The binder covered a largely hydrophobic surface made of a β-strand, the helices on either side of it and the loops at its ends. The target was a peptidase S9 prolyl oligopeptidase catalytic domain-containing protein from Bacteroidales, and the binder was an 82-residue minibinder. Structures and outcomes alike were computed, not measured, with each comparison resting on a score for the modelled interface.

Target sequence: MSSRPSFIVSVYPVVTMTDETIVHNRSRTALLGRHRKDTSLRRKLSMELDIPSDMPPVFLVNCLDDPTVDYRNSVVMDYALTESGIPHKYIQFPTGGHGFGASSPQADWFPLFLDWFESLTASGSGE

Starting binder: RRRYRPVTAEARTPSGILVRVTVIVDDDNDVVALIIHNALDADGVPLPQMPYQRRRDDDTVTVIVRILGPDGDVAEVRVPLR

A model of the two together, with the target as the first chain:
């Protein structure tokens, strides 16, 4: 059995622990606890700075108006995935907020994921 | 359109962090994709996470999710497919 998922969907992720202009401080504090000021750990735990070379394809989604996690967390992730050569698609909705889960009327990403997923798997043979 | 169905489940890590996963299964009942939602601590604060591994036992998929952090915290999320 596969030890890794075939595709990853990442929705409004918390990404950076180092970029002071975009970091979500509550998340960084919750994650690092007593180590929250350790700059080495901040860099080690910043996802955009350590993309695994074997990362599966990523469908990345967020909303520009996210009041909780600065949308630029997804922007830096998108750039890092590009630089690391990881197949991915980034969908950015103008509205939808945070915590919309699988989909919402304002951030209806699930059909877009299915279209992208189908295009990568070549499941439409000859069509 | 192809038949895909999402199946969602959640669990908490030993430290109380809520982890929710959705697996996408095809019409052969095989897992083709994994959706990782933000992990939430007890106060609802989002945390980064990465799936560590998955395994299948009959009609149940177990997803092992690791919270990215210095102390490492792991949830096993059991996803019954039926």
């Amino acid at each position: 059995m596969s030890s890794r998922p075939s595709f990853i969907v990442s929705v409004y992720p918390v990404v950076t622990m180092t970029d002071e202009t975009i970091v979500h401080n509550r998340s960084r504090t919750a994650l690092l606890g007593r180590h929250r000021k350790d700059t080495s750990l901040r860099r080690k735990l910043s996802m955009e700075l350590d993309i695994p070379s074997d990362m599966p394809p990523v469908f990345l989604v967020n909303c520009l108006d996210d009041p909780t996690v600065d949308y630029r967390n997804s922007v830096v992730m998108d750039y890092a995935l590009t630089e690391s050569g990881i197949p991915h698609k980034y969908i950015q909705f103008p509205t939808g907020g945070h915590g919309f889960g699988a989909s919402s009327p304002q951030a209806d990403w699930f059909p877009l994921f299915l279209d992208w997923f189908e295009s990568l798997t070549a499941s439409g043979s000859g069509e | 359109r192809r038949r895909y169905r999402p199946v969602t489940a959640e669990a908490r890590t030993p430290s109380g962090i809520l982890v929710r996963v959705t697996v996408i299964v095809d019409d052969d009942n095989d897992v083709v994709a994994l959706i990782i939602h933000n992990a939430l601590d007890a106060d609802g604060v989002p945390l980064p996470q990465m799936p560590y591994q998955r395994r299948r036992d009959d009609d149940t998929v177990t997803v092992i999710v690791r919270i990215l952090g210095p102390d490492g915290d792991v949830a096993e999320v059991r996803v019954p497919l039926r």

The first variant, N38A, left predicted affinity about the same. In a binder loop, Asn38 had hydrogen-bonded to the backbone of target Tyr12, whereas alanine only grazed target Val11 and Phe100. The pose shifted, and binder Arg2 and Leu34 lost bonds to target Glu118 and Phe7, respectively. Binder Arg20 and Leu40 settled against target Phe100, perhaps compensating.

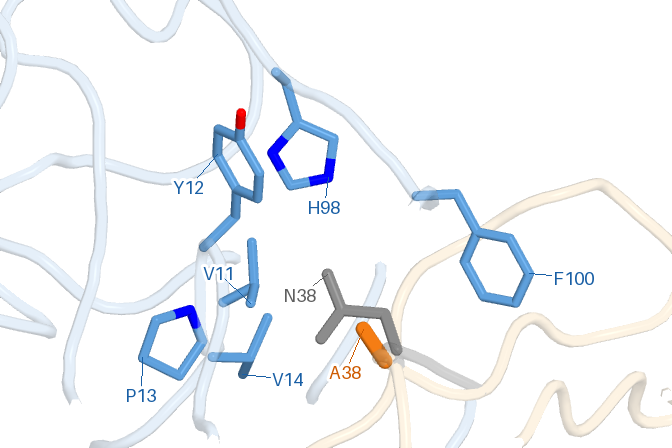
N38A, with the old side chain gray, the new one orange, and target residues including Val11, Tyr12 and Phe100 blue. Throughout, dashed lines are the polar contacts of just the one model drawn; the description keeps to bonds found in a majority of the models.

Q53N scored level with the starting design. Neither amide at this binder strand position held a contact with the target. The salt bridge from binder Arg2 to target Glu118 disappeared again, at no apparent cost.

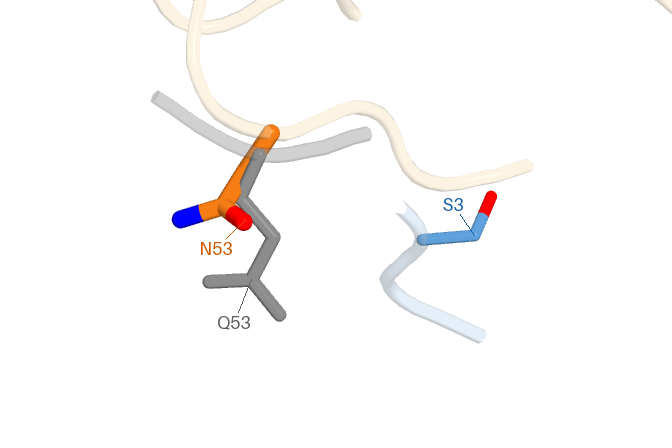
Q53N beside target Ser3.

With N38T/L68P, predicted affinity held steady. Binder Thr38 hydrogen-bonded to the target backbone at Val11 instead of Tyr12, and in another binder loop Pro68 met target Leu31 and Leu45, where leucine had met Met47. The binder shifted, and its Leu34 and Ile36 lost their backbone bonds to target Val9, so gains and losses may have balanced.

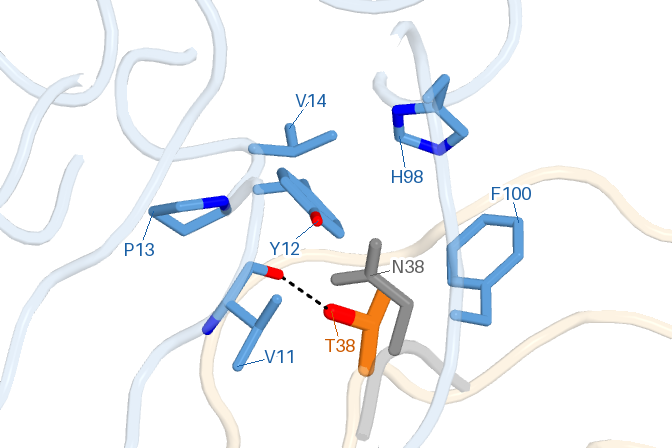
N38T near target Val11, Tyr12, Pro13 and Val14.

R2H made no appreciable difference to the score. Near the binder's N-terminus, Arg2 had lain against target Glu118 and paired with its charge, while the shorter, mostly neutral histidine found no lasting partner. This suggested that the salt bridge contributed little.

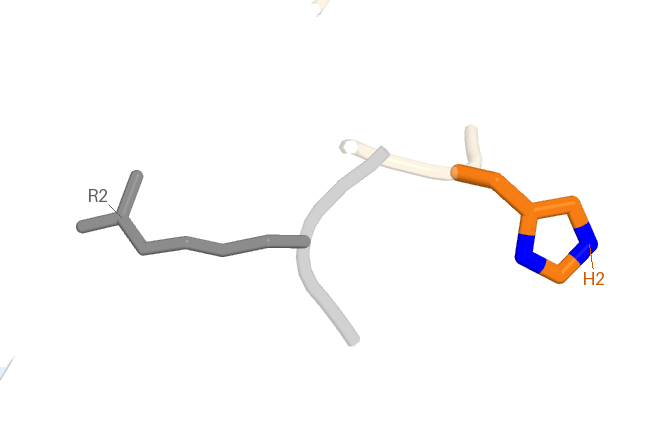
R2H, with the old binder laid onto the new pose and no target residue close enough to draw.

The pair L34I/D71G also tied with the start. Binder residue 34 kept its strand-to-strand hydrogen bonds with target Phe7 and Val9, made through backbone atoms that leucine and isoleucine share. Binder loop position 71 had no stable contact as aspartate or glycine.

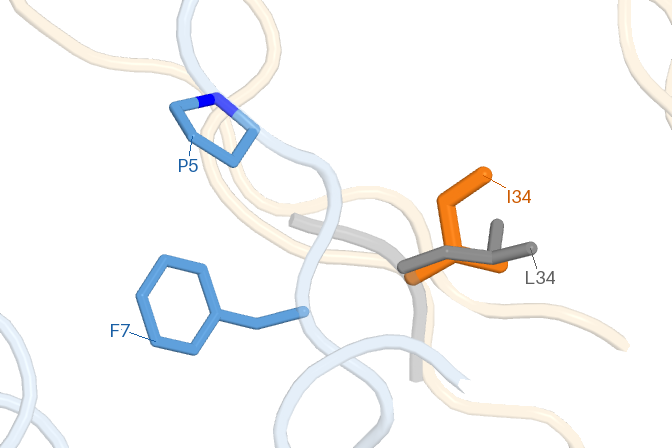
L34I alongside target Pro5 and Phe7.

Predicted affinity was essentially unchanged by V31T/P51L. Binder Val31, in a loop, had only brushed target Ser6, and threonine made no persistent contact. Binder strand position 51 stayed unengaged. New contacts elsewhere, from binder Pro48 to target Met47 and from binder Arg54 to the backbone of target Arg4, brought no net benefit.

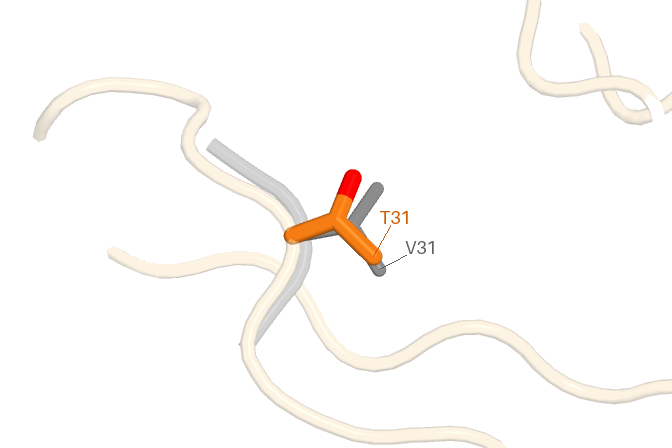
V31T, with no target residue near enough to draw.

R1A/V32Q came out on a par with the start. Binder residue 1 had no regular partner in either form, and on the pairing strand, binder Gln32 rested against target Phe117 as valine had. Glutamine's methylene groups could plausibly supply similar packing against the ring.

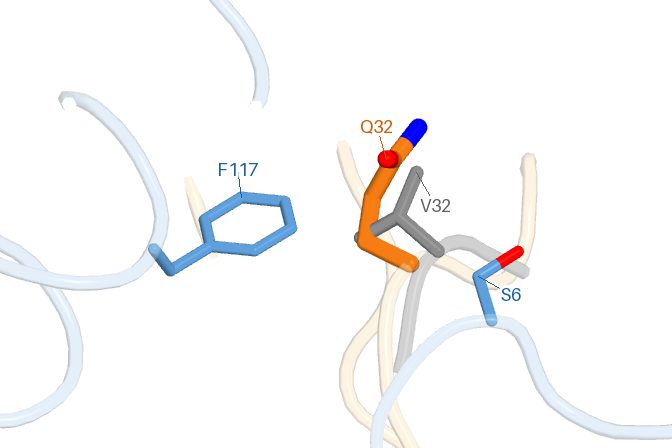
V32Q next to target Ser6 and Phe117.

R54M raised predicted affinity and became the best design so far. On a binder strand, Arg54 had scarcely reached target Ser6. Methionine lay against target Arg4 and Pro5 and formed a backbone hydrogen bond with target Ser3, while binder Tyr52 gained packing against target Ile8. Removing a positive charge near target Arg4 may have let this strand lie closer to the target's N-terminal segment. Subsequent variants carried Met54.

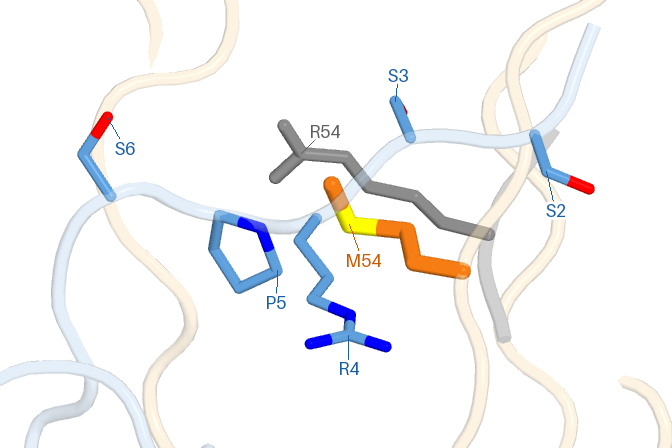
R54M along target Ser3, Arg4, Pro5 and Ser6.

On that background, L47F was inferior by the score. Phenylalanine at this binder strand position touched the same target helix residues as leucine, Ala30 and Leu31. However, binder Pro48 lost target Met17, and binder Ala33 and Leu34 lost their contacts with target Phe7. The bulkier ring may have fitted only by displacing other parts of the interface.

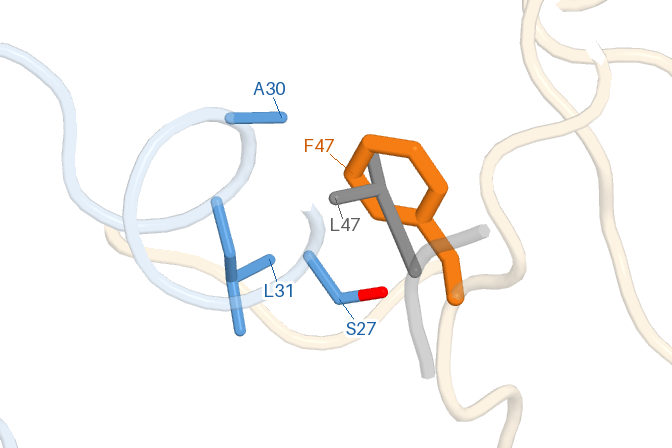
L47F against target Ser27, Ala30 and Leu31.

With P48E/R55K, predicted affinity fell sharply. In a binder loop, Pro48 had nestled among target Val14, Met17 and Leu31, but glutamate only skimmed target Ser10 and Pro13. The pose moved, and contacts with target Phe7 and Leu114 were lost. Binder strand residue 55 stayed marginal, near the target's N-terminus. Putting a charge at a hydrophobic patch was the likelier cause, although the two mutations were not separated.

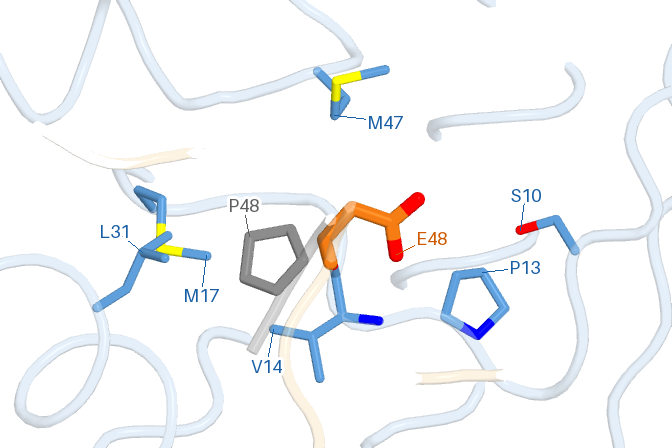
P48E with target Ser10, Pro13, Val14, Met17 and Leu31.

R1K matched the best design so far and was not kept. The binder's terminal arginine had made only glancing contact with target Glu118, and lysine held none, so there seemed to be little to lose.

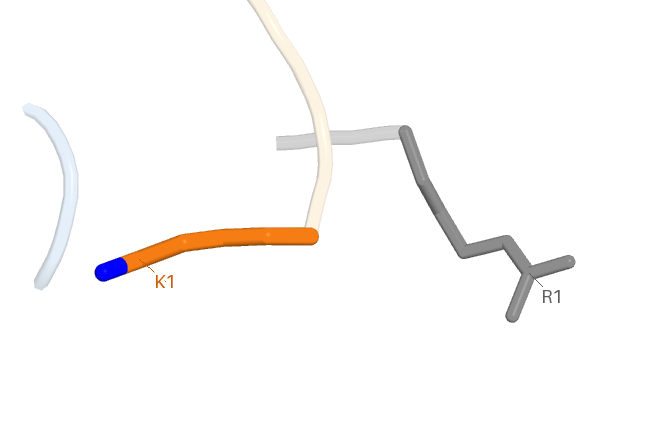
R1K, with the old binder overlaid on the new pose and no target residue within drawing distance.

P46L lowered predicted affinity. Binder Pro46, in a strand, had fitted against target Val14 and His24. Leucine kept the backbone hydrogen bond to target Ser27 but leaned on target His98 instead, and neighboring binder Val45 lost its packing against that serine. The longer side chain apparently could not use the niche that the compact ring had filled.

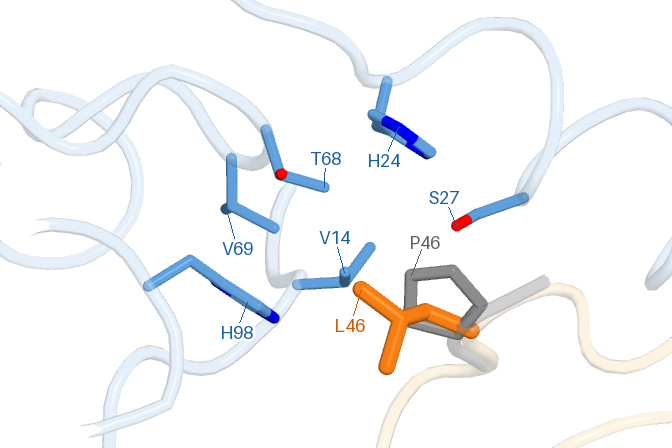
P46L among target Val14, His24, Ser27 and His98.

The P48F variant scored below the best design so far. Phenylalanine gave up the binder proline's contacts with target Val14, Met17 and Leu31 and reached target Ser10, Pro13, Met47, Met55 and Met77. Hydrophobicity and broad contact were evidently not enough, which pointed to a need for proline's shape or its restraint on the loop.

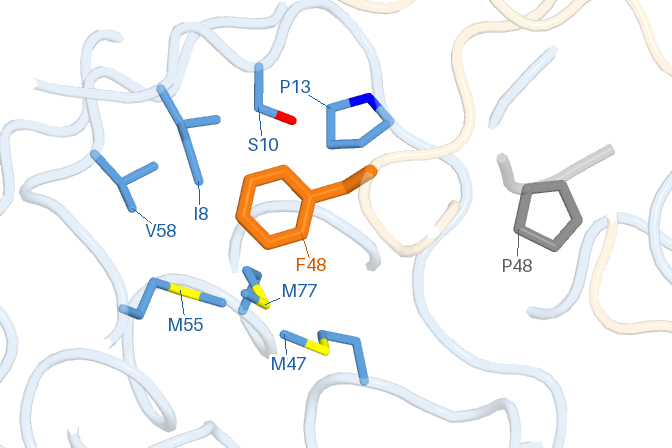
P48F, with the old binder laid onto the new pose, near target Ser10, Pro13, Met47, Met55 and Met77.

P46A brought a fall in predicted affinity. Binder Ala46 retained the backbone bond to target Ser27 but no longer packed against target Val14 or His24. Since a smaller and a larger residue had both lost these contacts, the fit or rigidity of the proline ring probably mattered.

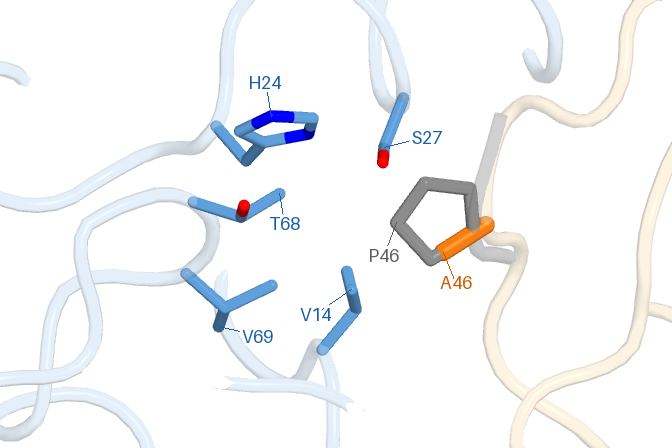
P46A facing target Val14, His24 and Ser27.

P48D proved inferior by the score. Binder Asp48 hydrogen-bonded to the backbone of target Val14 and Val15 and touched target Val14 and Met47, but lacked proline's packing with target Met17 and Leu31. Elsewhere, the binder gained contacts with target Phe100, Gly101 and Phe110 and lost others with Phe7 and Ile8. New polar bonds seemed a poor substitute for proline's fit in this patch.

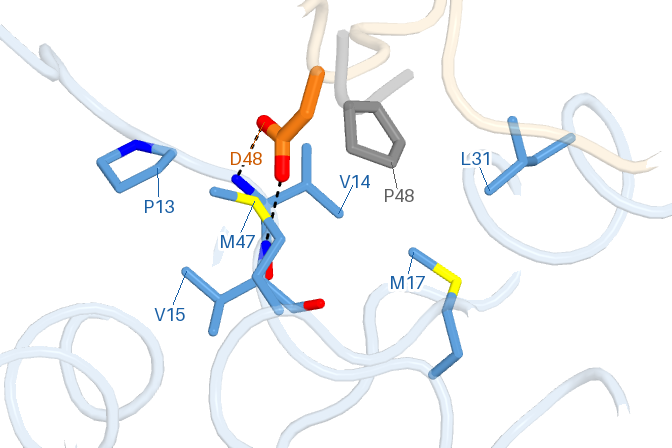
P48D beside target Val14, Val15, Met17, Leu31 and Met47.

S15R/M50R was superior by the score, and both mutations joined R54M in the best design so far. Binder Met50, on a strand, had no stable contact in the preceding design, whereas arginine formed a salt bridge with target Asp50 and hydrogen-bonded to its backbone. Binder loop residue 15 remained unengaged. Binder Ile24 gained target Phe113 and binder Ile36 gained a backbone bond to target Val11, while contacts with target Ile8 and Leu45 lapsed. The new charge pair offered a plausible explanation, but neither mutation was tested alone.

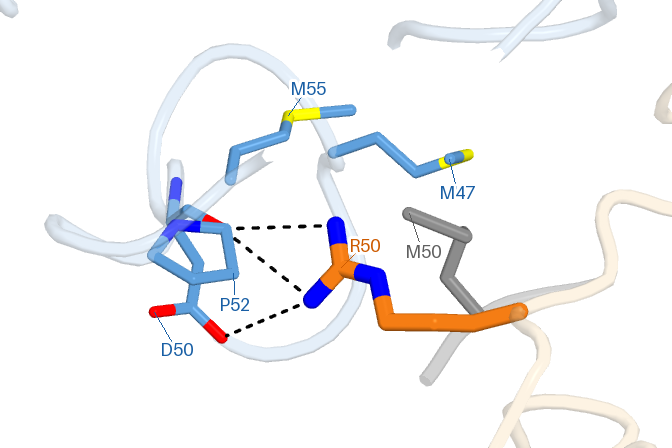
M50R near target Met47, Asp50, Pro52 and Met55.

Adding I35V made predicted affinity rise, and the mutation was carried forward. On the binder's pairing strand, valine touched target Val9, Val11 and Trp109 just as isoleucine had, so its own partners did not explain the gain. Elsewhere, binder Pro6, His37 and Pro46 gained packing against target Phe110, Val11 and Thr68, respectively. Trimming one carbon may have allowed the surfaces to settle closer.

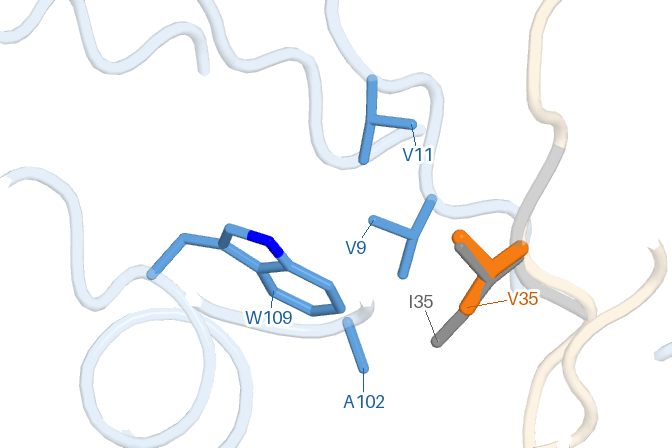
I35V against target Val9, Val11 and Trp109.

P6L left predicted affinity about where it was and was not adopted. On the binder's first strand, leucine kept proline's contact with target Phe110 and also reached target Trp109. The contacts did not reveal why the added packing brought no gain.

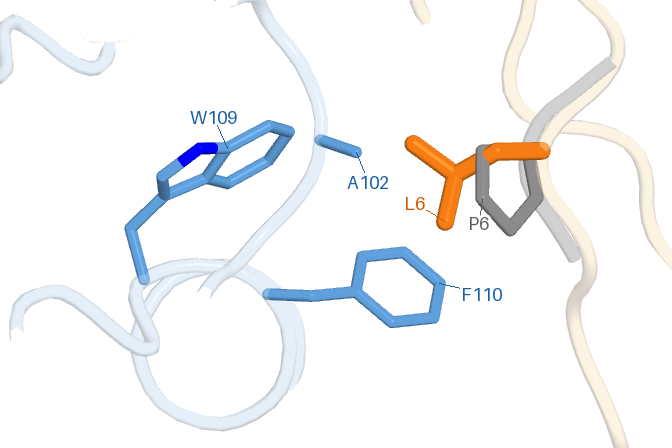
P6L beside target Trp109 and Phe110.

The best design overall carried S15R/I35V/M50R/R54M. It was far superior to the start by the score, and its interface was predicted with confidence.

Final binder: RRRYRPVTAEARTPRGILVRVTVIVDDDNDVVALVIHNALDADGVPLPQRPYQMRRDDDTVTVIVRILGPDGDVAEVRVPLR

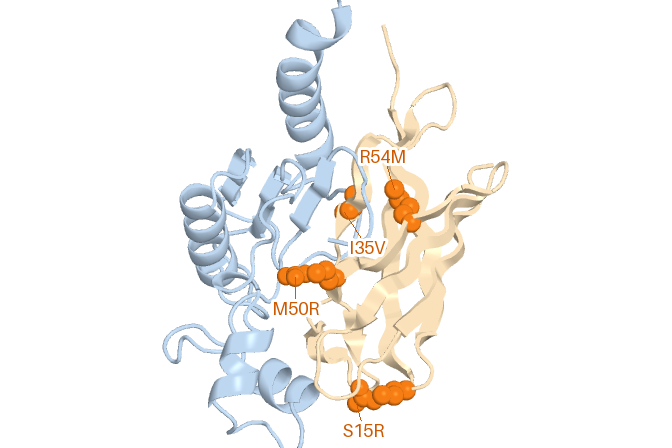
The final complex, with the target pale blue, the binder pale orange and the side chains that differ from the start as orange spheres.

The predictions favored a binder whose residues 32, 34 and 36 paired through their backbones with target Phe7, Val9 and Val11. Small nonpolar side chains, binder Ala33 and Val35, packed between them, with valine preferred to isoleucine at 35. Binder Tyr4, Pro6, Ile24 and Val32 covered the hydrophobic target helix bearing Phe110, Phe113, Leu114 and Phe117, although binder positions 6 and 32 tolerated substitution.

The most demanding stretch was binder Pro46, Leu47 and Pro48, set against target Val14, Met17, His24, Ser27, Ala30 and Leu31. Every variant that altered it lowered predicted affinity, which argued for keeping both prolines and the leucine, and for avoiding phenylalanine at 47 or 48 and acidic residues at 48. Further along the binder, the predictions favored methionine over arginine at 54, beside target Pro5, and, less certainly, arginine at 50, facing target Asp50. Mutations at the binder's first two positions offered no predicted advantage.